Scientist: The target is a LytTR family transcriptional regulator from Eubacteriales.

Its sequence is: MRVRLKLNTNRRETVRKTLLGLGVEICDDADLILTEDNYSEGEILCRKDEDYILAPIEDILYVETLGKLVFVYVGNQKYSTKIRLYELERMLPAEKFIRISNSVIIARNAIKKIRPTLGQKFYLTLKNGTVVDVTRTYYCRFKEYYGI

The starting minibinder is: QTVEEVIDDAIGTIREEDEYEANKVYDALEEYLFDYIDGSKEALIEVIGIIRRKAREEKNPEIADRLNELASVLELHLQ

Computed backbone of the complex, before any changes:
Amino acid sequence: MRVRLKLNTNRRETVRKTLLGLGVEICDDADLILTEDNYSEGEILCRKDEDYILAPIEDILYVETLGKLVFVYVGNQKYSTKIRLYELERMLPAEKFIRISNSVIIARNAIKKIRPTLGQKFYLTLKNGTVVDVTRTYYCRFKEYYGI
Amino acid sequence: QTVEEVIDDAIGTIREEDEYEANKVYDALEEYLFDYIDGSKEALIEVIGIIRRKAREEKNPEIADRLNELASVLELHLQ
Repeated sequence: MRVRLKLNTNRRETVRKTLLGLGVEICDDADLILTEDNYSEGEILCRKDEDYILAPIEDILYVETLGKLVFVYVGNQKYSTKIRLYELERMLPAEKFIRISNSVIIARNAIKKIRPTLGQKFYLTLKNGTVVDVTRTYYCRFKEYYGI
Repeated sequence: QTVEEVIDDAIGTIREEDEYEANKVYDALEEYLFDYIDGSKEALIEVIGIIRRKAREEKNPEIADRLNELASVLELHLQ
């Protein structure tokens, strides 16, 4: 059995080792593809302290403007970028990311809980425990996006 | 102050600010507009018209895009 992998960086090597251990051949020209639901290609150039960090898009939980910086949240890590939120909205895959306020874009797979409110807003609990708001401006778009 | 003057003042401020401060101005404008409209279909149509016209006149494509997105959001409230 020959398989081509389309996996996020955090799982790729573990799955590769497991498949090789089972006698599965991993080939770039294979007809069968092993992928995951939230697989995304590409990276965002970020900073942390003095380092440049290439943040895989599939690992991004959310991005936000705060002060004069744009922050990119990956797992428990917080990076900054020179890419403006407006530009990020155009770069991030629309099927996997949604803008929920003028200051915040989130990954669809980052949401743990959606709480509706009476004021045409949602409170979202993210998988890292952070709570963010879907504002009135983005309420209808958010409802359509999730079918709720 | 008319609703058009409020919109003009906000856009003027947005042109001069960085993204963070501009987004705060958008937040304030949007809350004002929702409150001004207050469920009035006439006010909703008026505001959409003003915003669409301001977007057509706007030289900054990012601001024009944001204004058109806001107009599109407001149009979802027409019946």

Colleague: Every structure here, and every gain or loss, is computed rather than measured.

Scientist: What happens with E30V and E62M in the binder?

Colleague: Predicted affinity decreases, so the start remains the working design. Glu30, in helix 2, hydrogen-bonds to target Asn102 and Thr137, while Glu62, in helix 4, forms a salt bridge with target Arg84. Neither nonpolar replacement can make those bonds, which may be why the variant cannot be placed reliably.

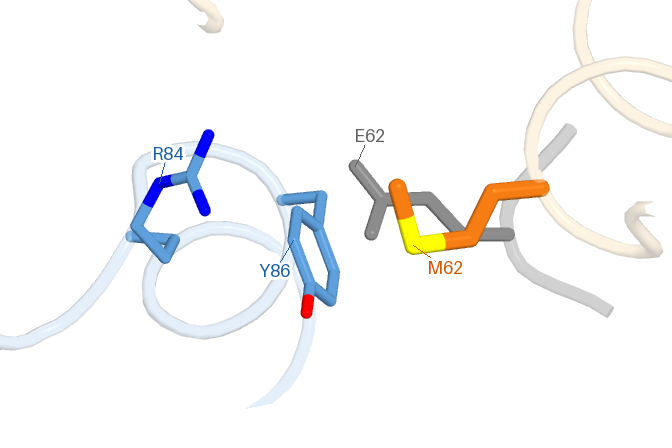
E62M beside target Arg84 and Tyr86, with the old side chain gray, the new one orange and target residues blue. Throughout, dashed lines are the polar contacts of just the one model drawn; some don't hold up in repeat predictions, and the text doesn't count them.

Scientist: How about D35E with I63V?

Colleague: That brings a large predicted gain, and both edits enter the working design. The contacts don't readily explain it. Position 35, in helix 2, loses its salt bridge to target Arg136, as does binder Glu31, and position 63, in helix 4, has no lasting contact either way. Elsewhere, binder Arg66 now meets target Tyr86, Glu69 pairs with target Arg141, and Val73 shifts toward target Tyr138.

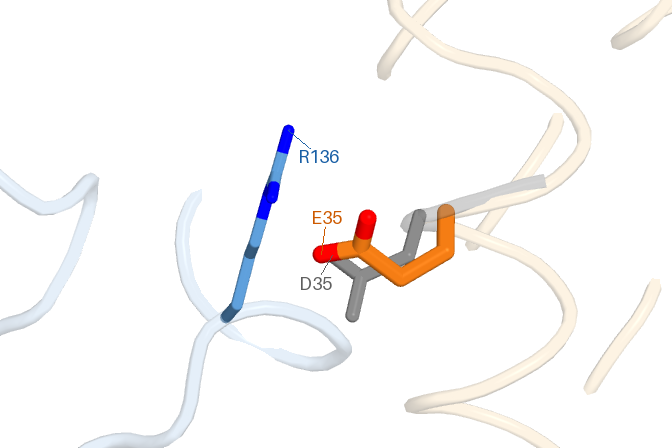
D35E with target Arg136.

Scientist: What do E19L and E21R do?

Colleague: Predicted affinity decreases sharply, and no dependable complex emerges. Both sit in helix 2, where Glu19 hydrogen-bonds to the backbone of target Leu85 and Tyr86, and Glu21 grazes target Lys68. Leucine's side chain cannot supply those bonds, and arginine may repel the lysine.

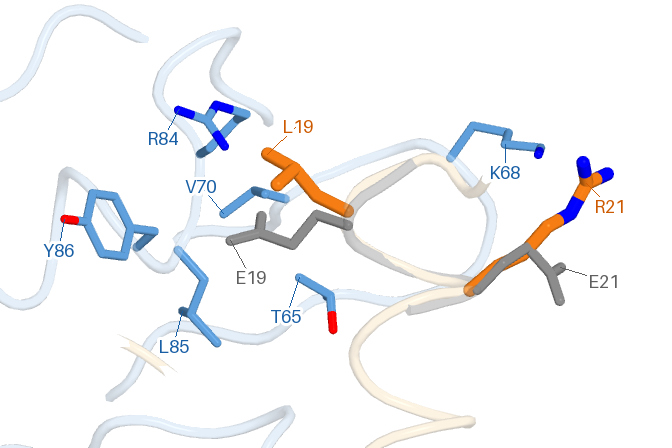
E19L and E21R overlaid on the earlier pose, near target Lys68, Leu85 and Tyr86.

Scientist: And Y26W alone?

Colleague: It gives a large predicted loss, leaving the binder's position uncertain. Tyr26, in helix 2, only brushes target Asn102, so contacts explain little. Perhaps the larger ring doesn't fit there.

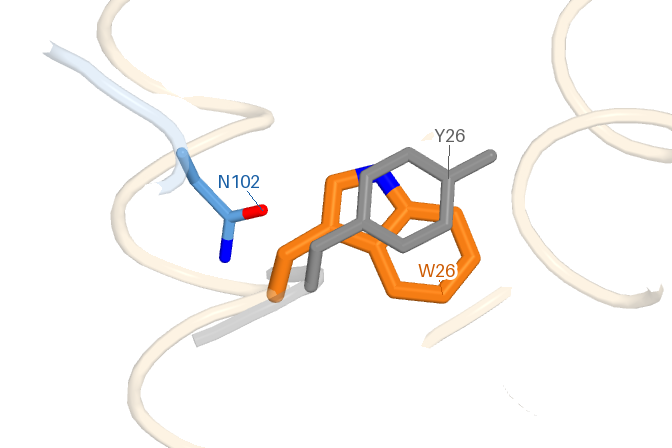
Y26W beside target Asn102.

Scientist: What comes of D65N?

Colleague: Predicted affinity decreases steeply. Asp65, in helix 4, hydrogen-bonds to and rests against target Tyr86, and forms a salt bridge with target Arg90. Asparagine keeps none of this, and binder Arg66 also loses target Tyr86. Since asparagine is nearly the same size, the negative charge probably matters.

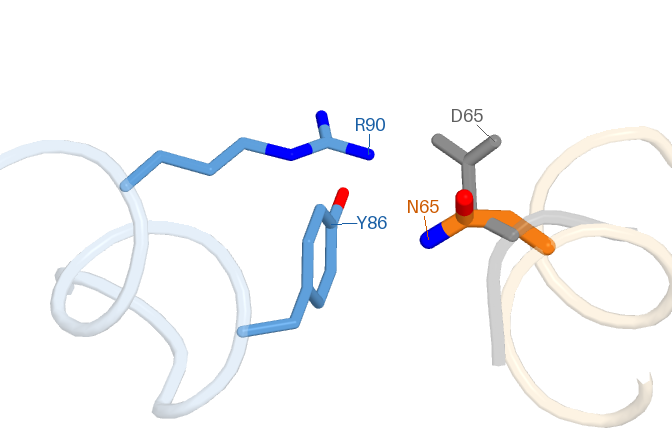
D65N with target Tyr86 and Arg90.

Scientist: How does the trial of E21I and E30I fare?

Colleague: The predicted loss is large, with no trustworthy binding arrangement. Glu21 has only a glancing contact with target Lys68, whereas Glu30 bonds to target Asn102 and Thr137. Losing those hydrogen bonds seems the likelier cause, though the edits aren't separated.

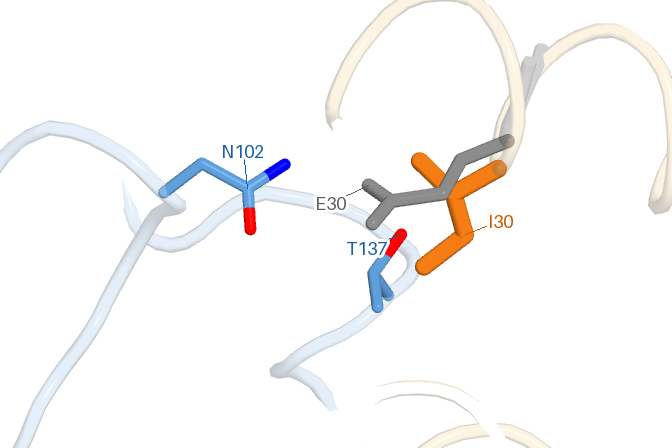
E30I overlaid on the earlier pose, with target Asn102 and Thr137.

Scientist: What about E19G and E62K?

Colleague: Predicted affinity decreases greatly, and the binder's placement is unclear. Glycine removes the side chain lying against target Thr65, Arg84 and Leu85, and tends to loosen helices. Lysine at 62 would face target Arg84 with a like charge, in place of a salt bridge.

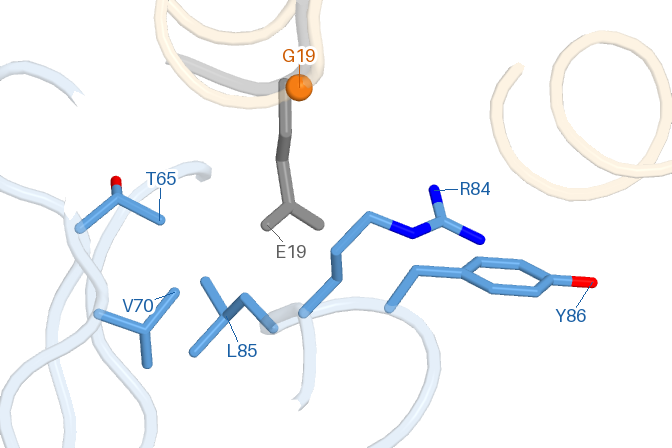
E19G overlaid on the earlier pose, among target Thr65, Arg84, Leu85 and Tyr86.

Scientist: And D65L with E69T?

Colleague: The result is a predicted loss. These helix 4 edits remove the salt bridges to target Arg90 and Arg141. Leu65 merely skims target Tyr86 and Arg90, and Thr69 holds no stable contact, suggesting that acids suit these arginines better.

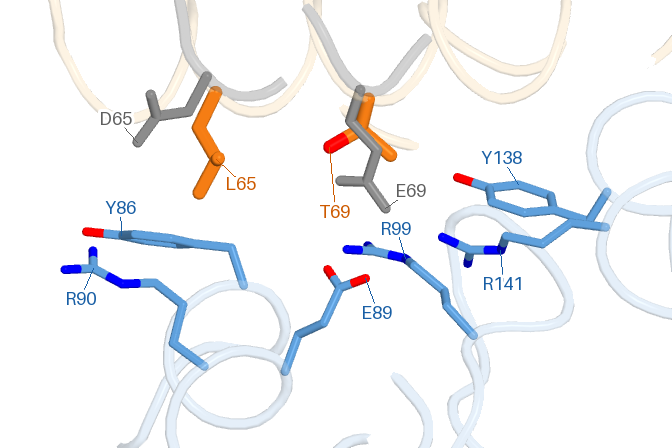
D65L and E69T with target Tyr86, Arg90 and Arg141.

Scientist: What follows from F34Y and R66D?

Colleague: A large predicted loss follows, without a reliable complex. Phe34, in helix 2, lies against target Arg136 and Thr137, where an added hydroxyl may fit poorly. Arg66, in helix 4, reaches target Tyr86 and Asn102. Aspartate would remove its like-charge pairing with target Arg99, but is probably too short to keep those contacts.

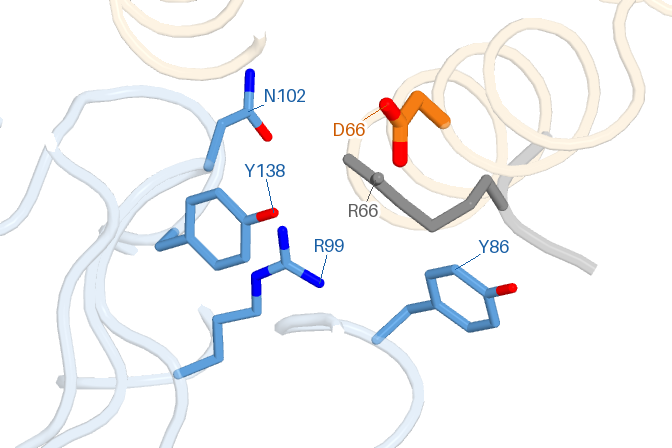
R66D among target Tyr86, Arg99, Asn102 and Tyr138.

Scientist: How do L70K and H77F turn out?

Colleague: Predicted affinity increases, and both helix 4 edits join the working design. Leu70 hardly reaches target Thr137, but lysine's long, amine-tipped chain hydrogen-bonds to target Asn102 and Tyr138. Phe77 gives up histidine's bonds to the backbone of target Arg136 and Thr137 while staying against target Cys140. Binder Leu76 also gains contact with target Glu144. Either edit could be responsible.

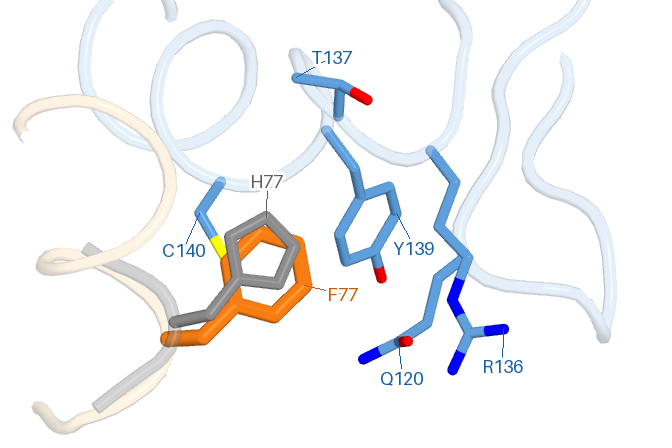
H77F near target Arg136, Thr137 and Cys140.

Scientist: What about F34T with Q79Y?

Colleague: They produce a large predicted loss, and the binder has no clear position. Threonine probably cannot cover target Arg136 and Thr137 as the Phe34 ring does. Gln79, at the binder's tail, only grazes target Glu144, though its edit may contribute.

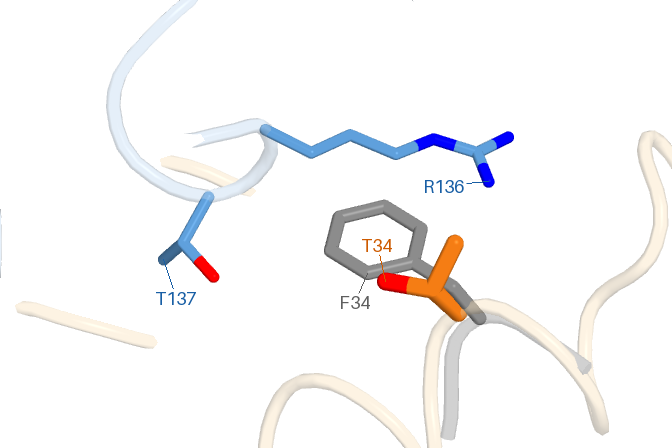
F34T overlaid on the earlier pose, with target Arg136 and Thr137.

Scientist: And D18E with E69Q?

Colleague: Predicted affinity decreases sharply, leaving the complex uncertain. Asp18, in a binder loop, pairs with target Lys68, and a longer acid may misalign that bridge. Glu69 hydrogen-bonds to target Tyr138 and pairs with target Arg141. Neutral glutamine forfeits the salt bridge, even if it eases repulsion from target Glu89.

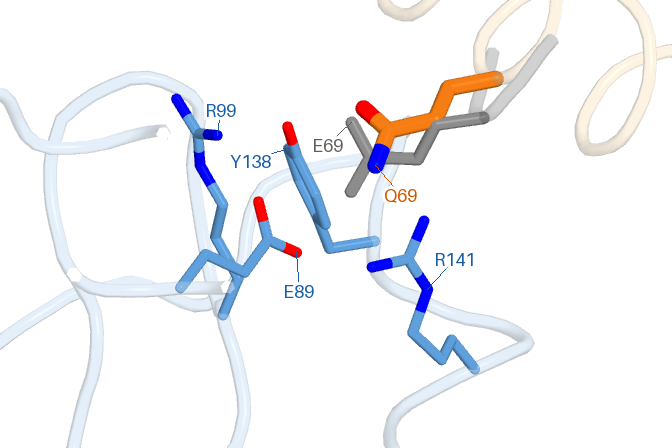
E69Q among target Glu89, Arg99, Tyr138 and Arg141.

Scientist: What do E19F and E21D give?

Colleague: They give a large predicted loss and no convincing placement. Phenylalanine cannot reproduce Glu19's hydrogen bonds to the target backbone, a shortcoming it shares with leucine and glycine. Glu21 now has a salt bridge to target Lys68, which the shorter aspartate might not reach.

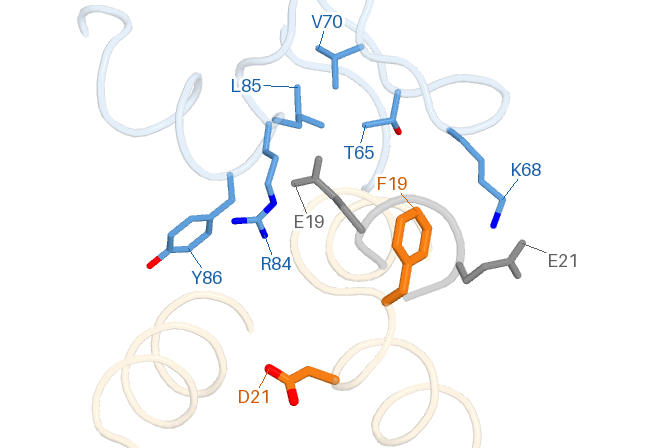
E19F and E21D overlaid on the earlier pose, near target Lys68, Leu85 and Tyr86.

Scientist: How about R66P and L76I?

Colleague: Predicted affinity decreases greatly. Ile76, in helix 4, keeps leucine's contacts with target Cys140, Arg141 and Glu144. Pro66 still touches target Tyr86 but loses the hydrogen bond to target Asn102, and binder Asp65 lets go of that tyrosine. Proline may distort the helix, although this trial doesn't isolate it.

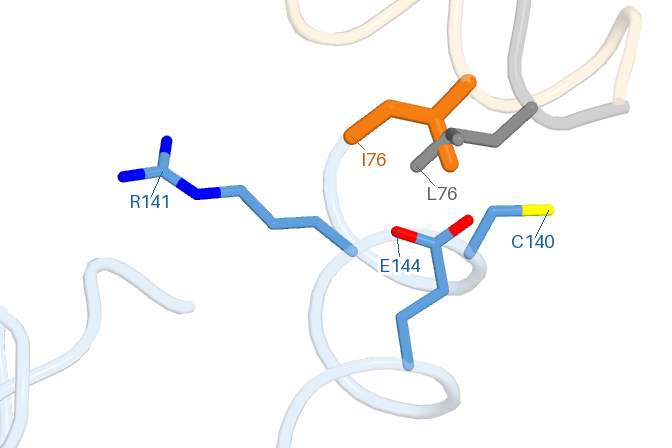
L76I with target Cys140, Arg141 and Glu144.

Scientist: What happens with D27F and F34I?

Colleague: There is a large predicted loss, with no dependable arrangement on the target. Phenylalanine at 27, in helix 2, cannot keep aspartate's hydrogen bond to target Asn102. Isoleucine at 34 stays hydrophobic, but its branched shape may suit target Arg136 and Thr137 less than a flat ring.

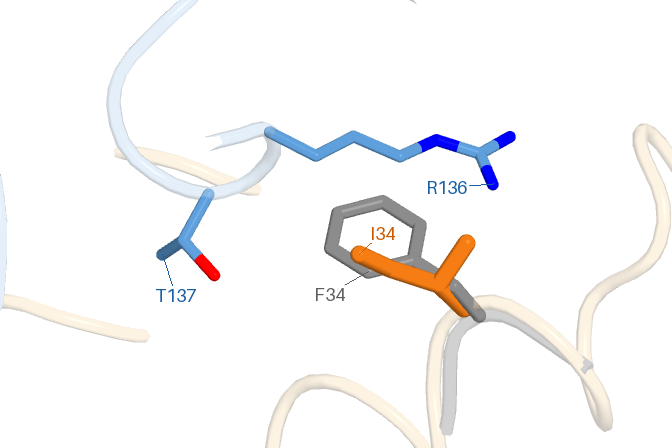
F34I overlaid on the earlier pose, beside target Arg136 and Thr137.

Scientist: And E21A with F34E?

Colleague: Predicted affinity decreases steeply, and the binder cannot be positioned with confidence. Alanine removes the salt bridge to target Lys68. Glutamate at 34 could in principle pair with target Arg136, but it sacrifices the ring's broad packing surface.

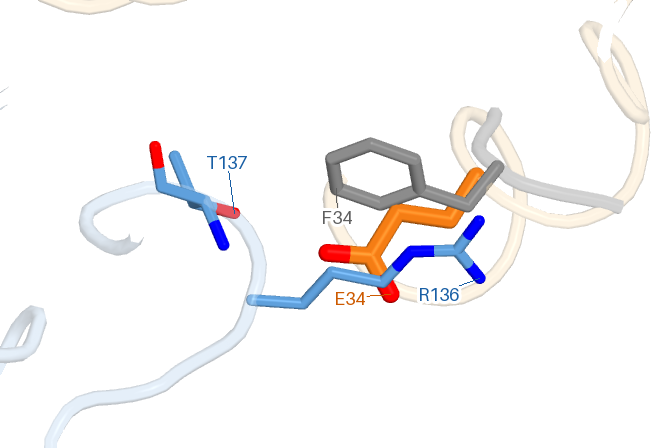
F34E overlaid on the earlier pose, near target Arg136 and Thr137.

Scientist: What comes of E30Q and L76M?

Colleague: The predicted loss is large, and the complex is poorly defined. Glutamine can still hydrogen-bond, so target Asn102 and Thr137 may prefer Glu30's charged acceptor. Alternatively, flexible methionine may sit less well than Leu76 against target Cys140, Arg141 and Glu144.

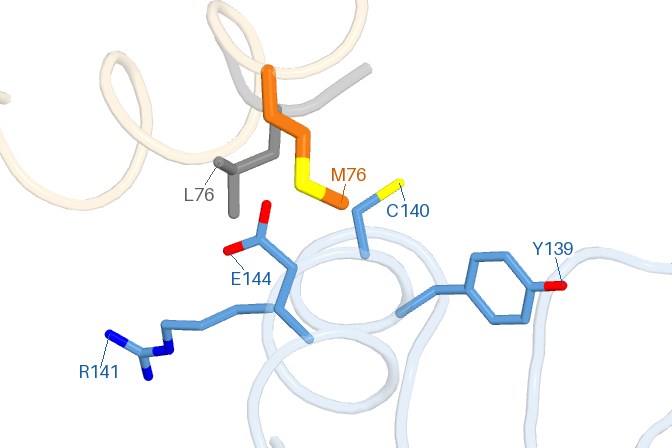
L76M overlaid on the earlier pose, with target Cys140, Arg141 and Glu144.

Scientist: And V73L alone?

Colleague: It yields a predicted gain and enters the working design. In helix 4, valine and leucine both lie against target Thr137, Tyr138 and Arg141. With the partners unchanged, the longer side chain presumably fills the space more snugly.

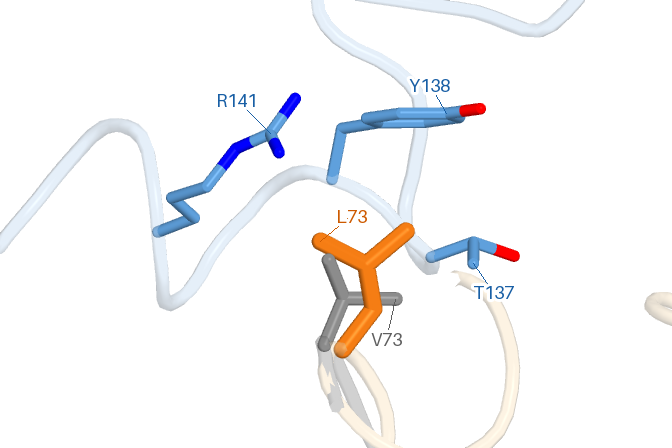
V73L with target Thr137, Tyr138 and Arg141.

Scientist: Which design is best overall?

Colleague: The one carrying D35E, I63V, L70K, V73L and H77F, a large predicted gain over the start, with a confidently modelled interface.

Its sequence is: QTVEEVIDDAIGTIREEDEYEANKVYDALEEYLFEYIDGSKEALIEVIGIIRRKAREEKNPEVADRLNEKASLLELFLQ

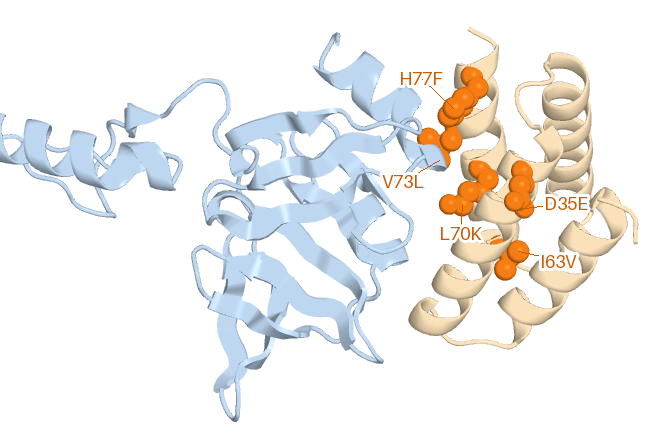
The final complex, with the target pale blue, the binder pale orange and side chains that differ from the start as orange spheres.

Scientist: So what does this target want from a binder?

Colleague: The predictions favor acids facing its positive charges: binder Asp18, Glu62, Asp65 and Glu69 pair with target Lys68, Arg84, Arg90 and Arg141, respectively. They also favor Glu19 bonding to the target backbone, and polar side chains around target Asn102, supplied by binder Asn23, Asp27, Glu30, Arg66 and Lys70.

For packing, they favor an aromatic Phe34 against target Arg136 and Thr137, and hydrophobic Leu73, Leu76 and Phe77 along the target helix spanning Thr137 to Arg141. Binder Tyr20 covers target Thr65 to Gly67, though it is untested, like Asn23. Glu35 and Val63 are favored as a pair, apparently indirectly.

The predictions argue against neutralizing the interface acids, replacing Phe34, or putting tryptophan at 26 or proline at 66. The evidence is cleanest for Tyr26, Asp65 and Leu73, where single edits isolate the effect. The other tested positions change only in pairs, so their individual roles remain inferences.